# A helical minibinder on the surface of MsrB

The starting design was an 85-residue helical minibinder set against a bacterial peptide methionine sulfoxide reductase, MsrB. All structures and binding effects described here were computed, not measured.

Target: MRDTDEKVVKSDAEWRKELTPEQYAVTRKAATERPFTGEYLYNKEKGVYACVACGLPLFSSDTKFDSGSGWPSFWDVIETGNVELRQDNSHGMRRTEAVCARCGSHLGHLFNDGPREKTGQRYCINSASLKFHEGMDI

Starting design: QNFNYEENPSPKVEEFEKKFGKKLNKVIDIMSEEDYIELEEIMIGGRLFHEAVNNGDEEKLRELVLSSIKDPKKREKAKKILSEK

Backbone model:
């Protein structure tokens, strides 16, 4: 993503038309999908996970791992700057929210308990915030 | 704080997760919002939960899930759900 790229801005009505109810609830209202139900939780295919709302590439299958949490986990982002991190104090918890940098869609959260031999990071991400593209070229 | 995550877990672990996940979601259907917030923290940030899932430790998973449920009637119902085949 270039520094001069514009954000993706759409009306609520446009998002509701383009997204399923679950995708809308997760990406626009920061809902969390039920554990162990996500479309991509057990996906082993090679490829790229893009923002379901705007198509920005977010994670590579190369960094995906099974954490046992019930949600897809990645130890790194595909490109620095495509995932924005925000402090989240909701529900009495201090968590780091991960959002799509282009359209502001809620993705999930970042934890520092990931694989030590990698980045030590764990992006715990809702499948409903992602669209998977098989292959290496997104 | 450091997991030794497997990049590609065995099919046996995946099969266990799918079976456990179905029972867990039935329990979530009967939980209060407050109890679910506690359970969510255990699942997302809890190393014990993650390890128990990866080891297929049903007894530990039942213990962790039930610990989040304050209402004795709901807890007993959840215990029955988690013990189903």
């Amino acid at each position: 993503m270039r520094d001069t790229d514009e954000k993706v801005v759409k009306s609520d009505a446009e998002w509701r038309k383009e997204l399923t109810p679950e995708q809308y609830a997760v990406t626009r209202k920061a809902a969390t999908e039920r554990p162990f139900t996500g479309e991509y939780l057990y996906n082993k295919e090679k490829g790229v996970y893009a923002c379901v709302a705007c198509g920005l590439p977010l994670f590579s299958s190369d960094t995906k791992f099974d954490s046992g949490s019930g949600w897809p986990s990645f130890w790194d982002v595909i490109e620095t700057g495509n995932v924005e991190l925000r402090q989240d104090n909701s529900h009495g918890m201090r968590r780091t929210e991960a959002v799509c940098a282009r359209c502001g869609s809620h993705l999930g959260h970042l934890f520092n308990d990931g694989p030590r031999e990698k980045t030590g990071q764990r992006y715990c991400i809702n499948s409903a915030s992602l669209k998977f593209h098989e292959g290496m070229d997104i | 704080q450091n997991f030794n995550y497997e990049e590609n877990p065995s099919p046996k672990v995946e099969e266990f997760e799918k079976k456990f996940g179905k029972k867990l979601n039935k329990v979530i259907d009967i939980m209060s919002e407050e109890d679910y917030i506690e359970l969510e923290e255990i699942m997302i940030g809890g190393r014990l939960f993650h390890e128990a899932v990866n080891n297929g430790d049903e007894e530990k998973l039942r213990e962790l899930v039930l610990s989040s449920i304050k209402d004795p009637k709901k807890r007993e119902k959840a215990k029955k759900i988690l013990s189903e085949k």

The binder's N-terminal loop lay along the target's Phe65, Asp66 and Pro115. Helix 1 ran past the target's Arg34, Pro35, Phe36 and Tyr42, helix 2 reached Trp71 and Phe111, and helix 3 covered Phe36, Gly68 and Ser69. Each round mutated the best design so far and was judged against it. Mutations were carried forward only where stated.

## The helical face

Round 1 combined E17D and D29Q in helix 1. The binder's Glu17 had touched the target's Phe36 and hydrogen-bonded to Tyr42, while its Asp29 formed a salt bridge with Arg34. The pair was predicted to hinder binding severely. Asp17 still met both rings but lost the hydrogen bond, Gln29 made no lasting contact, and the binder's Asn25 lost its hydrogen bonds to Arg34. Dismantling the network around that arginine was a likely cost, though the mutations were not separated.

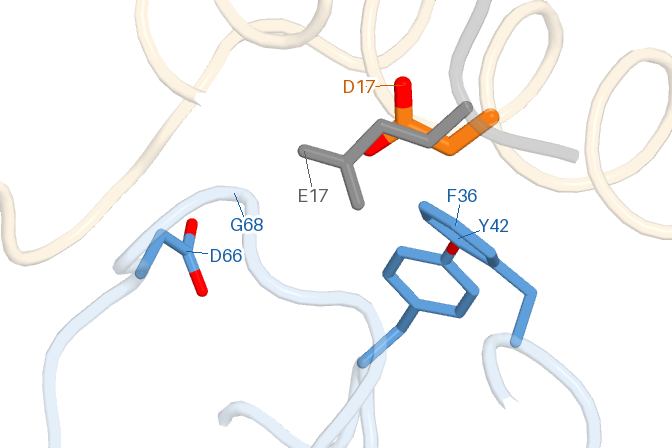
E17D beside the target's Phe36, Tyr42 and Asp66, with the old side chain gray, the new one orange and target residues blue. Each close-up shows one of several predicted models, with close polar atoms joined by dashes; the discussion ignores those that don't recur across predictions.

Round 2 paired E40D in helix 2 with R47T in helix 3. Glu40 had grazed the target's Thr32 and Arg95, and Arg47 had no stable contact. Predicted binding came out weaker. Asp40 gained a salt bridge with Arg95, while Thr47 stayed clear of the target. The contacts did not explain the decline, although both new residues generally favor helices less than the old ones.

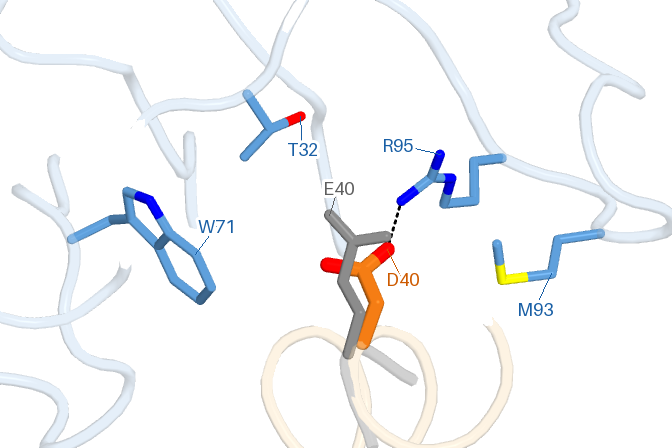
E40D near the target's Thr32 and Arg95.

Round 3 tested F49W in helix 3, where Phe49 had rested against the target's Phe36. The variant underperformed the best design so far in predicted binding. Trp49 hydrogen-bonded to the target's Gly68 backbone, but it no longer packed against Phe36, and neither did the binder's Phe20 or Val53. The larger ring probably disturbed a closely fitted hydrophobic cluster.

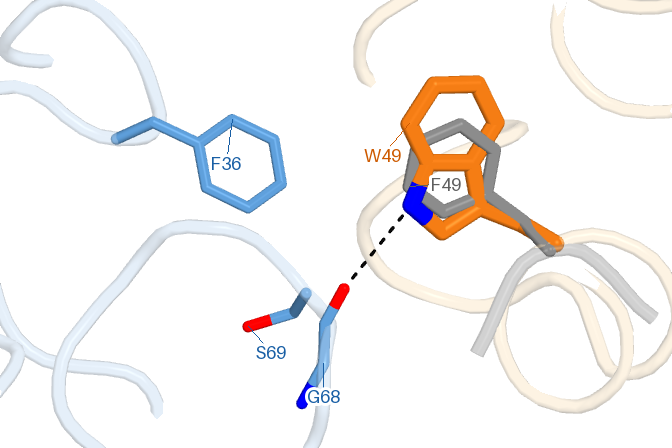
F49W with the target's Phe36, Gly68 and Ser69.

## The N-terminal loop and the helical core

Round 4 introduced E6L and N8K into the loop. Glu6 had made no lasting contact, and Asn8 had only brushed the target's Lys44. Predicted binding went up, and both mutations were carried forward. Leu6 settled against the target's Phe65, Pro115, Glu117 and Lys118, while Lys8 found no steady partner. Leucine suits a patch formed by rings and the carbon stems of charged side chains, making it the likelier contributor, although it was not tested alone.

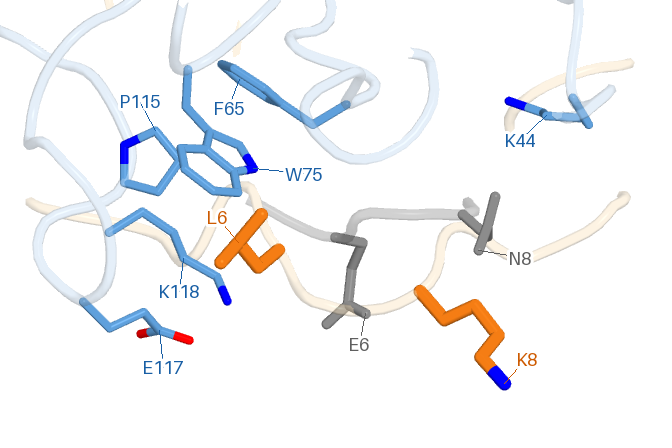
E6L and N8K with the target's Lys44, Phe65, Pro115, Glu117 and Lys118.

Round 5 combined Y36P and F49M. The binder's Tyr36 had lightly touched the target's Pro35 and Trp71, and its Phe49 had packed against the target's Phe36. Together the mutations were predicted to impair binding greatly. Met49 still reached Phe36, but Pro36 made no stable contact, the binder shifted, and its Met43 left Pro35. Proline may have distorted helix 2, and methionine may have been a poor substitute for a rigid ring.

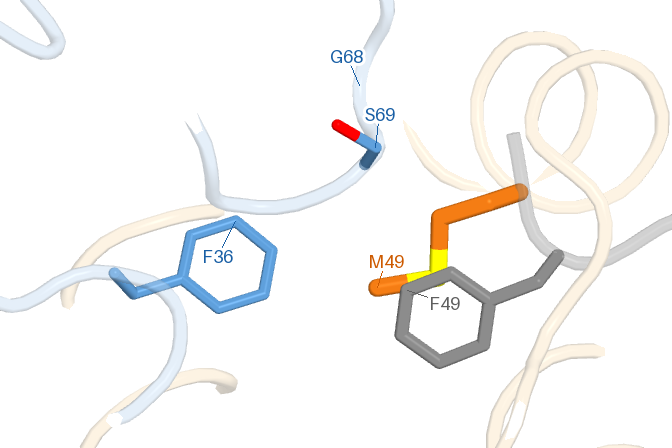
F49M beside the target's Phe36, Gly68 and Ser69.

Round 6 made N4G and L6I. Asn4 had skimmed the target's Glu117, while Leu6 occupied the patch around Phe65 and Pro115. Modelled binding was weaker than for the best design so far. Gly4 had no steady partner, Ile6 touched only the target's Asp66, and the binder's Tyr5 lost Ser67 and Gly114. Either glycine's flexibility or isoleucine's branching near the backbone could have unseated the loop.

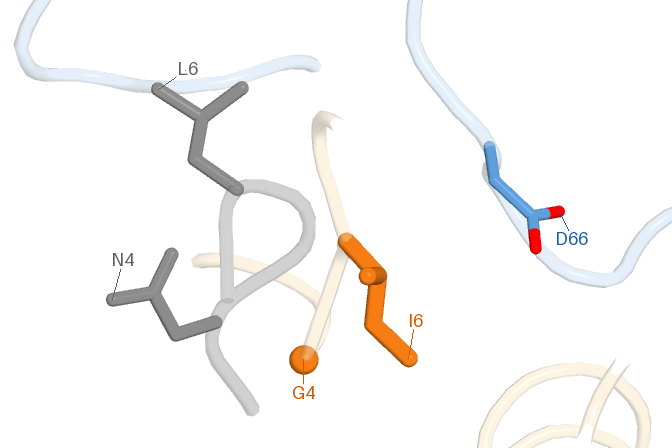
L6I and N4G near the target's Asp66, with the old binder laid onto the new pose.

Round 7 tried E7F at a loop position with no stable target contact. The variant fell short in predicted binding. Phe7 packed against the target's Phe65 and Lys118, but the binder's Leu6 lost Pro115, Glu117 and Lys118. The new ring apparently competed with its neighbor for the same patch.

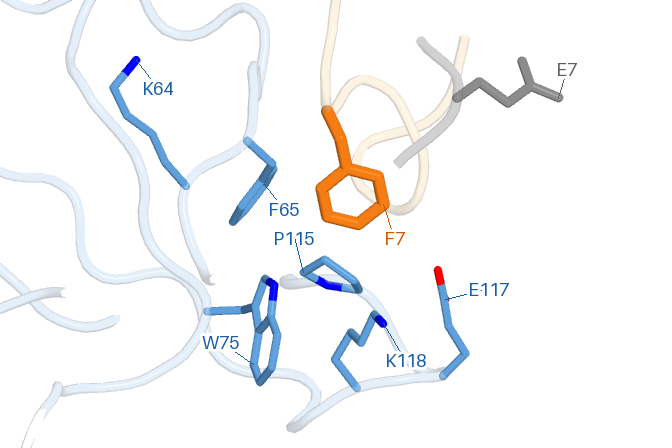
E7F near the target's Phe65, Pro115 and Lys118, with the old binder laid onto the new pose.

## Helix 2 and its surroundings

Round 8 joined G21L in helix 1 with I44Q in helix 2. Gly21 had barely reached the target's Phe36. Ile44 had packed against Trp71 and Phe111, with its backbone hydrogen-bonded to Arg122. Predicted binding fell sharply. Gln44 kept those contacts and added the target's Cys124, and Leu21 pressed against Phe36, but the binder's Tyr5 and Leu6 both lost Pro115. Bulk at position 21 may have levered the binder out of place, though the glutamine's share was unresolved.

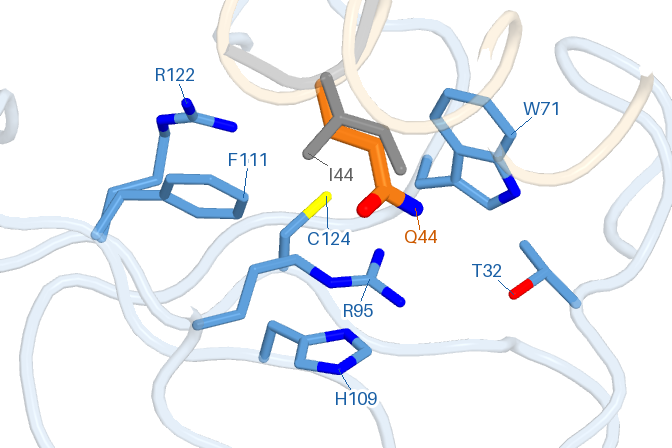
I44Q among the target's Trp71, Phe111, Arg122 and Cys124.

Round 9 combined E40D with E41R. In the best design so far, Glu40 hydrogen-bonded to the target's Thr32, and Glu41 lay against Met93. The pair was predicted to hinder binding. Asp40 traded Thr32 for a salt bridge with the target's Arg95, and Arg41 kept Met93. As in round 2, that bridge came without a net benefit, and a positive charge near Arg95 may have been unwelcome.

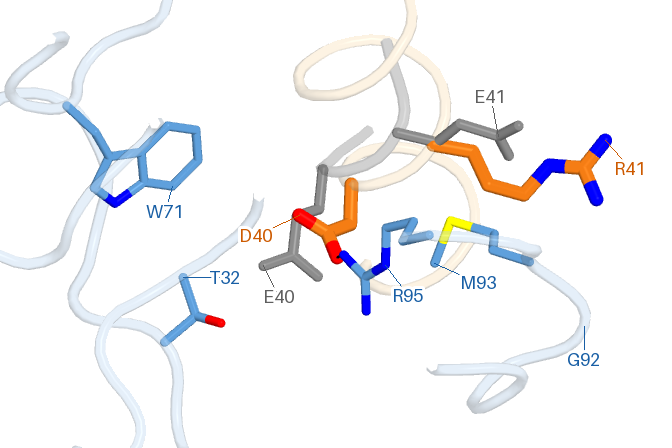
E40D and E41R with the target's Thr32, Met93 and Arg95.

Round 10 tested Y36V and E41N, replacing the binder's light contact with the target's Pro35 and Trp71 and its packing against Met93. Computed binding came out weaker. Val36 had no lasting contact, and Asn41 only grazed the target's His91 and Arg95. Both shorter side chains probably covered less of the target, and neither is a strong helix former.

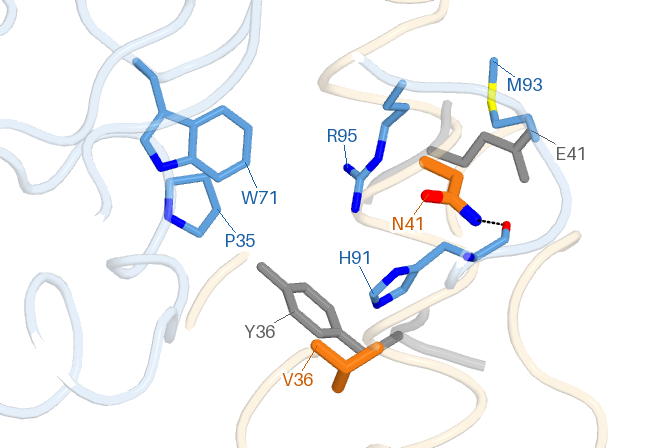
E41N and Y36V near the target's Pro35, Trp71, His91, Met93 and Arg95.

## Around the target's Tyr42 and Trp71

Round 11 made E17Q alone. Glu17 had contacted the target's Phe36 and hydrogen-bonded to Tyr42. This variant outperformed the best design so far in predicted binding and was carried forward. Gln17 kept only the packing against Tyr42, but the binder's Glu14 gained a salt bridge with the target's Lys44, its Val53 regained Phe36, and its Asn54 hydrogen-bonded to the Asp66 backbone. Glu17 had sat close to that aspartate in the starting design, so removing the charge plausibly eased repulsion. Aspartate in round 1 had kept the charge and shortened the reach.

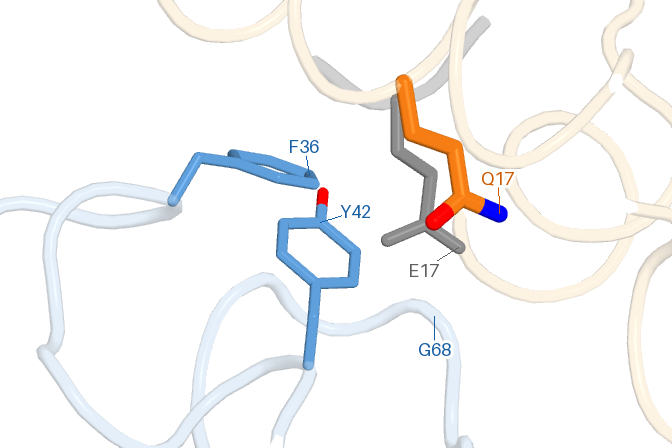
E17Q beside the target's Phe36 and Tyr42.

Round 12 tested I44E, at the residue lying against the target's Trp71 and Phe111. Predicted binding was essentially flat, and isoleucine was retained. Glu44 preserved that packing and the backbone hydrogen bond to Arg122, adding a salt bridge with the target's Arg95. The bridge may just have repaid the cost of burying a charge. This tolerance of a polar residue cast some suspicion on G21L in round 8.

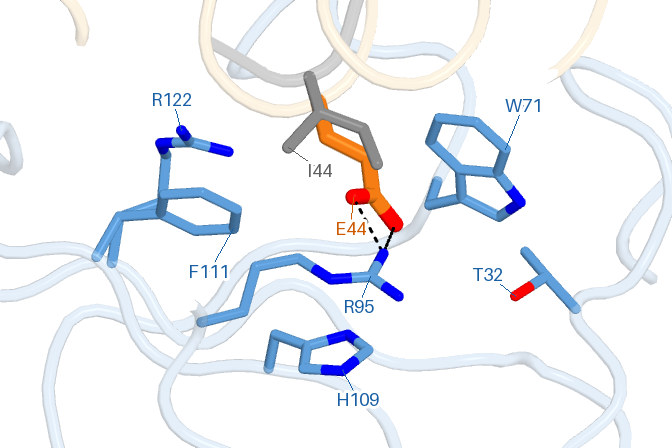
I44E among the target's Trp71, Arg95, Phe111 and Arg122.

## Along the target's Phe65 to Ser69 loop

Round 13 paired E7F with K12E, at two positions lacking stable target contacts. The combination was predicted to weaken binding. Glu12 stayed clear of the target, while Phe7 took up its Phe65 and Pro115. The binder's Leu6 again lost Pro115, Glu117 and Lys118, supporting the competition inferred in round 7.

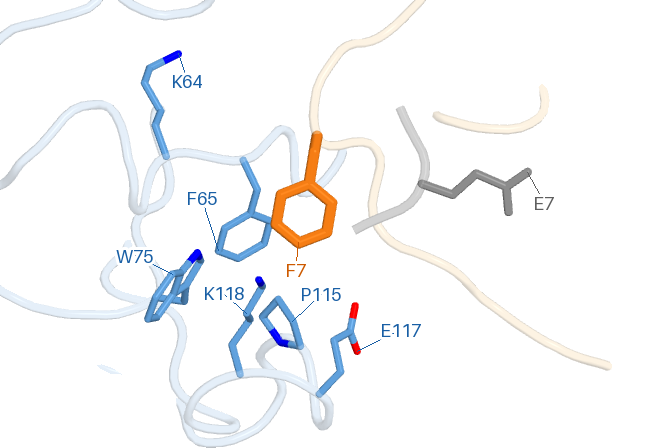
E7F near the target's Phe65, Pro115 and Glu117, with the old binder laid onto the new pose.

Round 14 made H50Y and V53T in helix 3. His50 had covered the target's Ser67, Gly68 and Ser69, and Val53 had touched Phe36 and Gly68. Modelled binding came out far weaker. Tyr50 lost Ser69, and Thr53 exchanged its packing for a hydrogen bond to the Gly68 backbone. The binder's Asn54 also lost its bond to Asp66, and its Leu6 slipped off Pro115 and Lys118. A larger ring and a polar group together seemed to spoil a close fit.

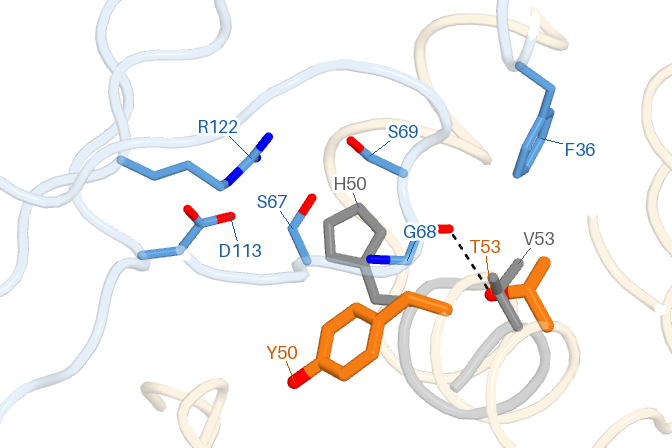
H50Y and V53T against the target's Phe36, Ser67, Gly68 and Ser69.

Round 15 tried P9A, where the binder's proline had leaned on the target's Asp66. The variant trailed the best design so far in predicted binding. Ala9 kept that contact and added a backbone hydrogen bond to Asp66, but the binder's Asn54 lost its own. Proline's rigidity was probably worth more than the new bond.

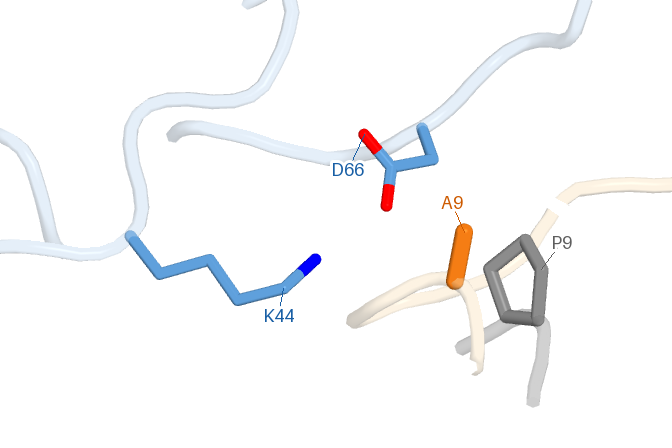
P9A near the target's Lys44 and Asp66.

Round 16 combined P9A and I44E, altering the contacts with the target's Asp66 and with its Trp71 and Phe111. Predicted binding was down. Glu44 again bridged to the target's Arg95, and Ala9 again displaced Asn54 as the binder's hydrogen-bond partner for Asp66. Given the two single mutants, P9A was the likely cause.

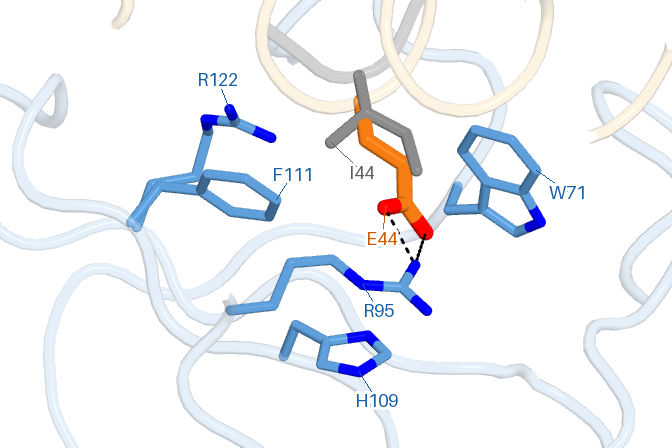
I44E with the target's Trp71, Arg95, Phe111 and Arg122.

## The N-terminal tip and the target's Arg34 loop

Round 17 tested F3E, at a residue that had only brushed the target's Ser67. The mutation was predicted to hinder binding. Glu3 found no steady partner, and the binder's Asn54 lost its hydrogen bond to Asp66. So slight an original contact did not readily explain the result, though the ring may have helped organize the loop.

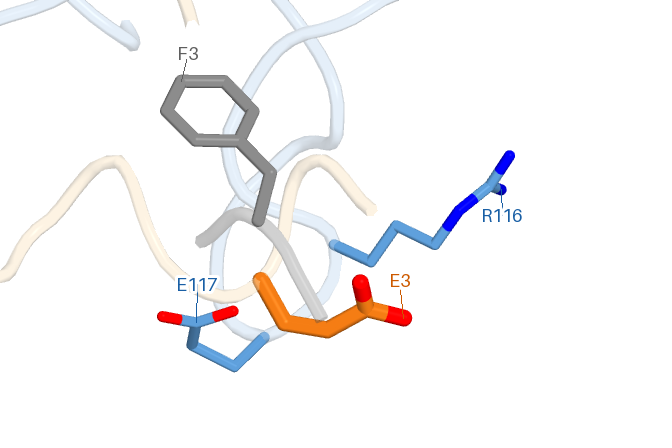
F3E near the target's Arg116 and Glu117, with the old binder laid onto the new pose.

Round 18 paired I28R with F49M. Ile28 had packed against the target's Arg34 and Pro35, and Phe49 against its Phe36. Predicted binding came out much weaker. Arg28 lost Pro35 and set a positive charge beside Arg34, while Met49 made no lasting contact. Lost hydrophobic packing and charge repulsion could both have contributed.

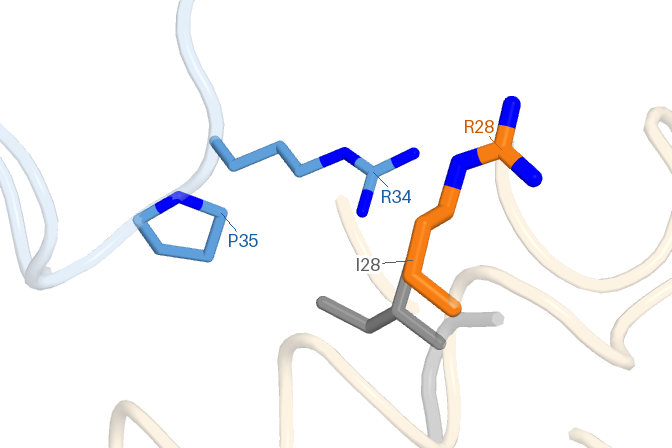
I28R beside the target's Arg34 and Pro35.

## What the MsrB surface favors

The best design overall came from round 11 and carried E6L, N8K and E17Q. It was predicted to bind better than the starting design, with a confidently modelled interface.

Final design: QNFNYLEKPSPKVEEFQKKFGKKLNKVIDIMSEEDYIELEEIMIGGRLFHEAVNNGDEEKLRELVLSSIKDPKKREKAKKILSEK

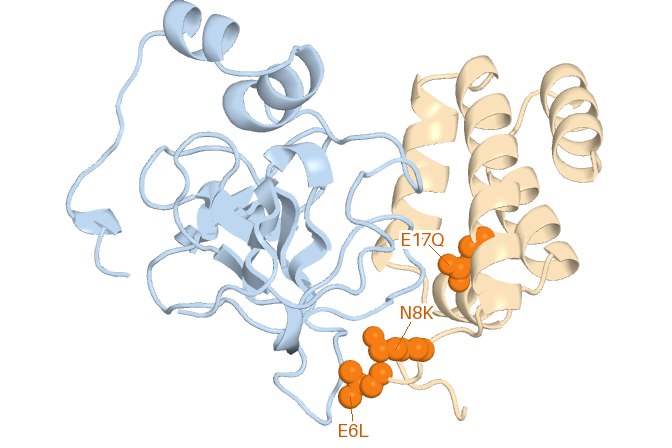
The final complex, with the target pale blue, the binder pale orange and side chains that differ from the start as orange spheres.

The predictions favored hydrophobic cover for the target's Pro35 and Phe36, supplied by the binder's Phe20, Leu24, Ile28, Met43, Phe49 and Val53, with Asn25 and Asp29 holding the target's Arg34. They favored a neutral amide at binder position 17, His50 and Asn54 along the target's Asp66 to Ser69 stretch, and a loop in which Tyr5 and Leu6 covered the target's Pro115 while Pro9 lay against Asp66. Binder position 44, against the target's Trp71 and Phe111, accepted either isoleucine or glutamate.

The predictions disfavored a competing ring at binder position 7, tryptophan at 49, and loss of Phe3 or Pro9. Evidence from paired mutations, and so less certain, also argued against bulk at 21, positive charge at 28, proline at 36, aspartate at 40 and methionine at 49. A new hydrogen bond or salt bridge seldom improved predicted binding when it came at the expense of existing packing.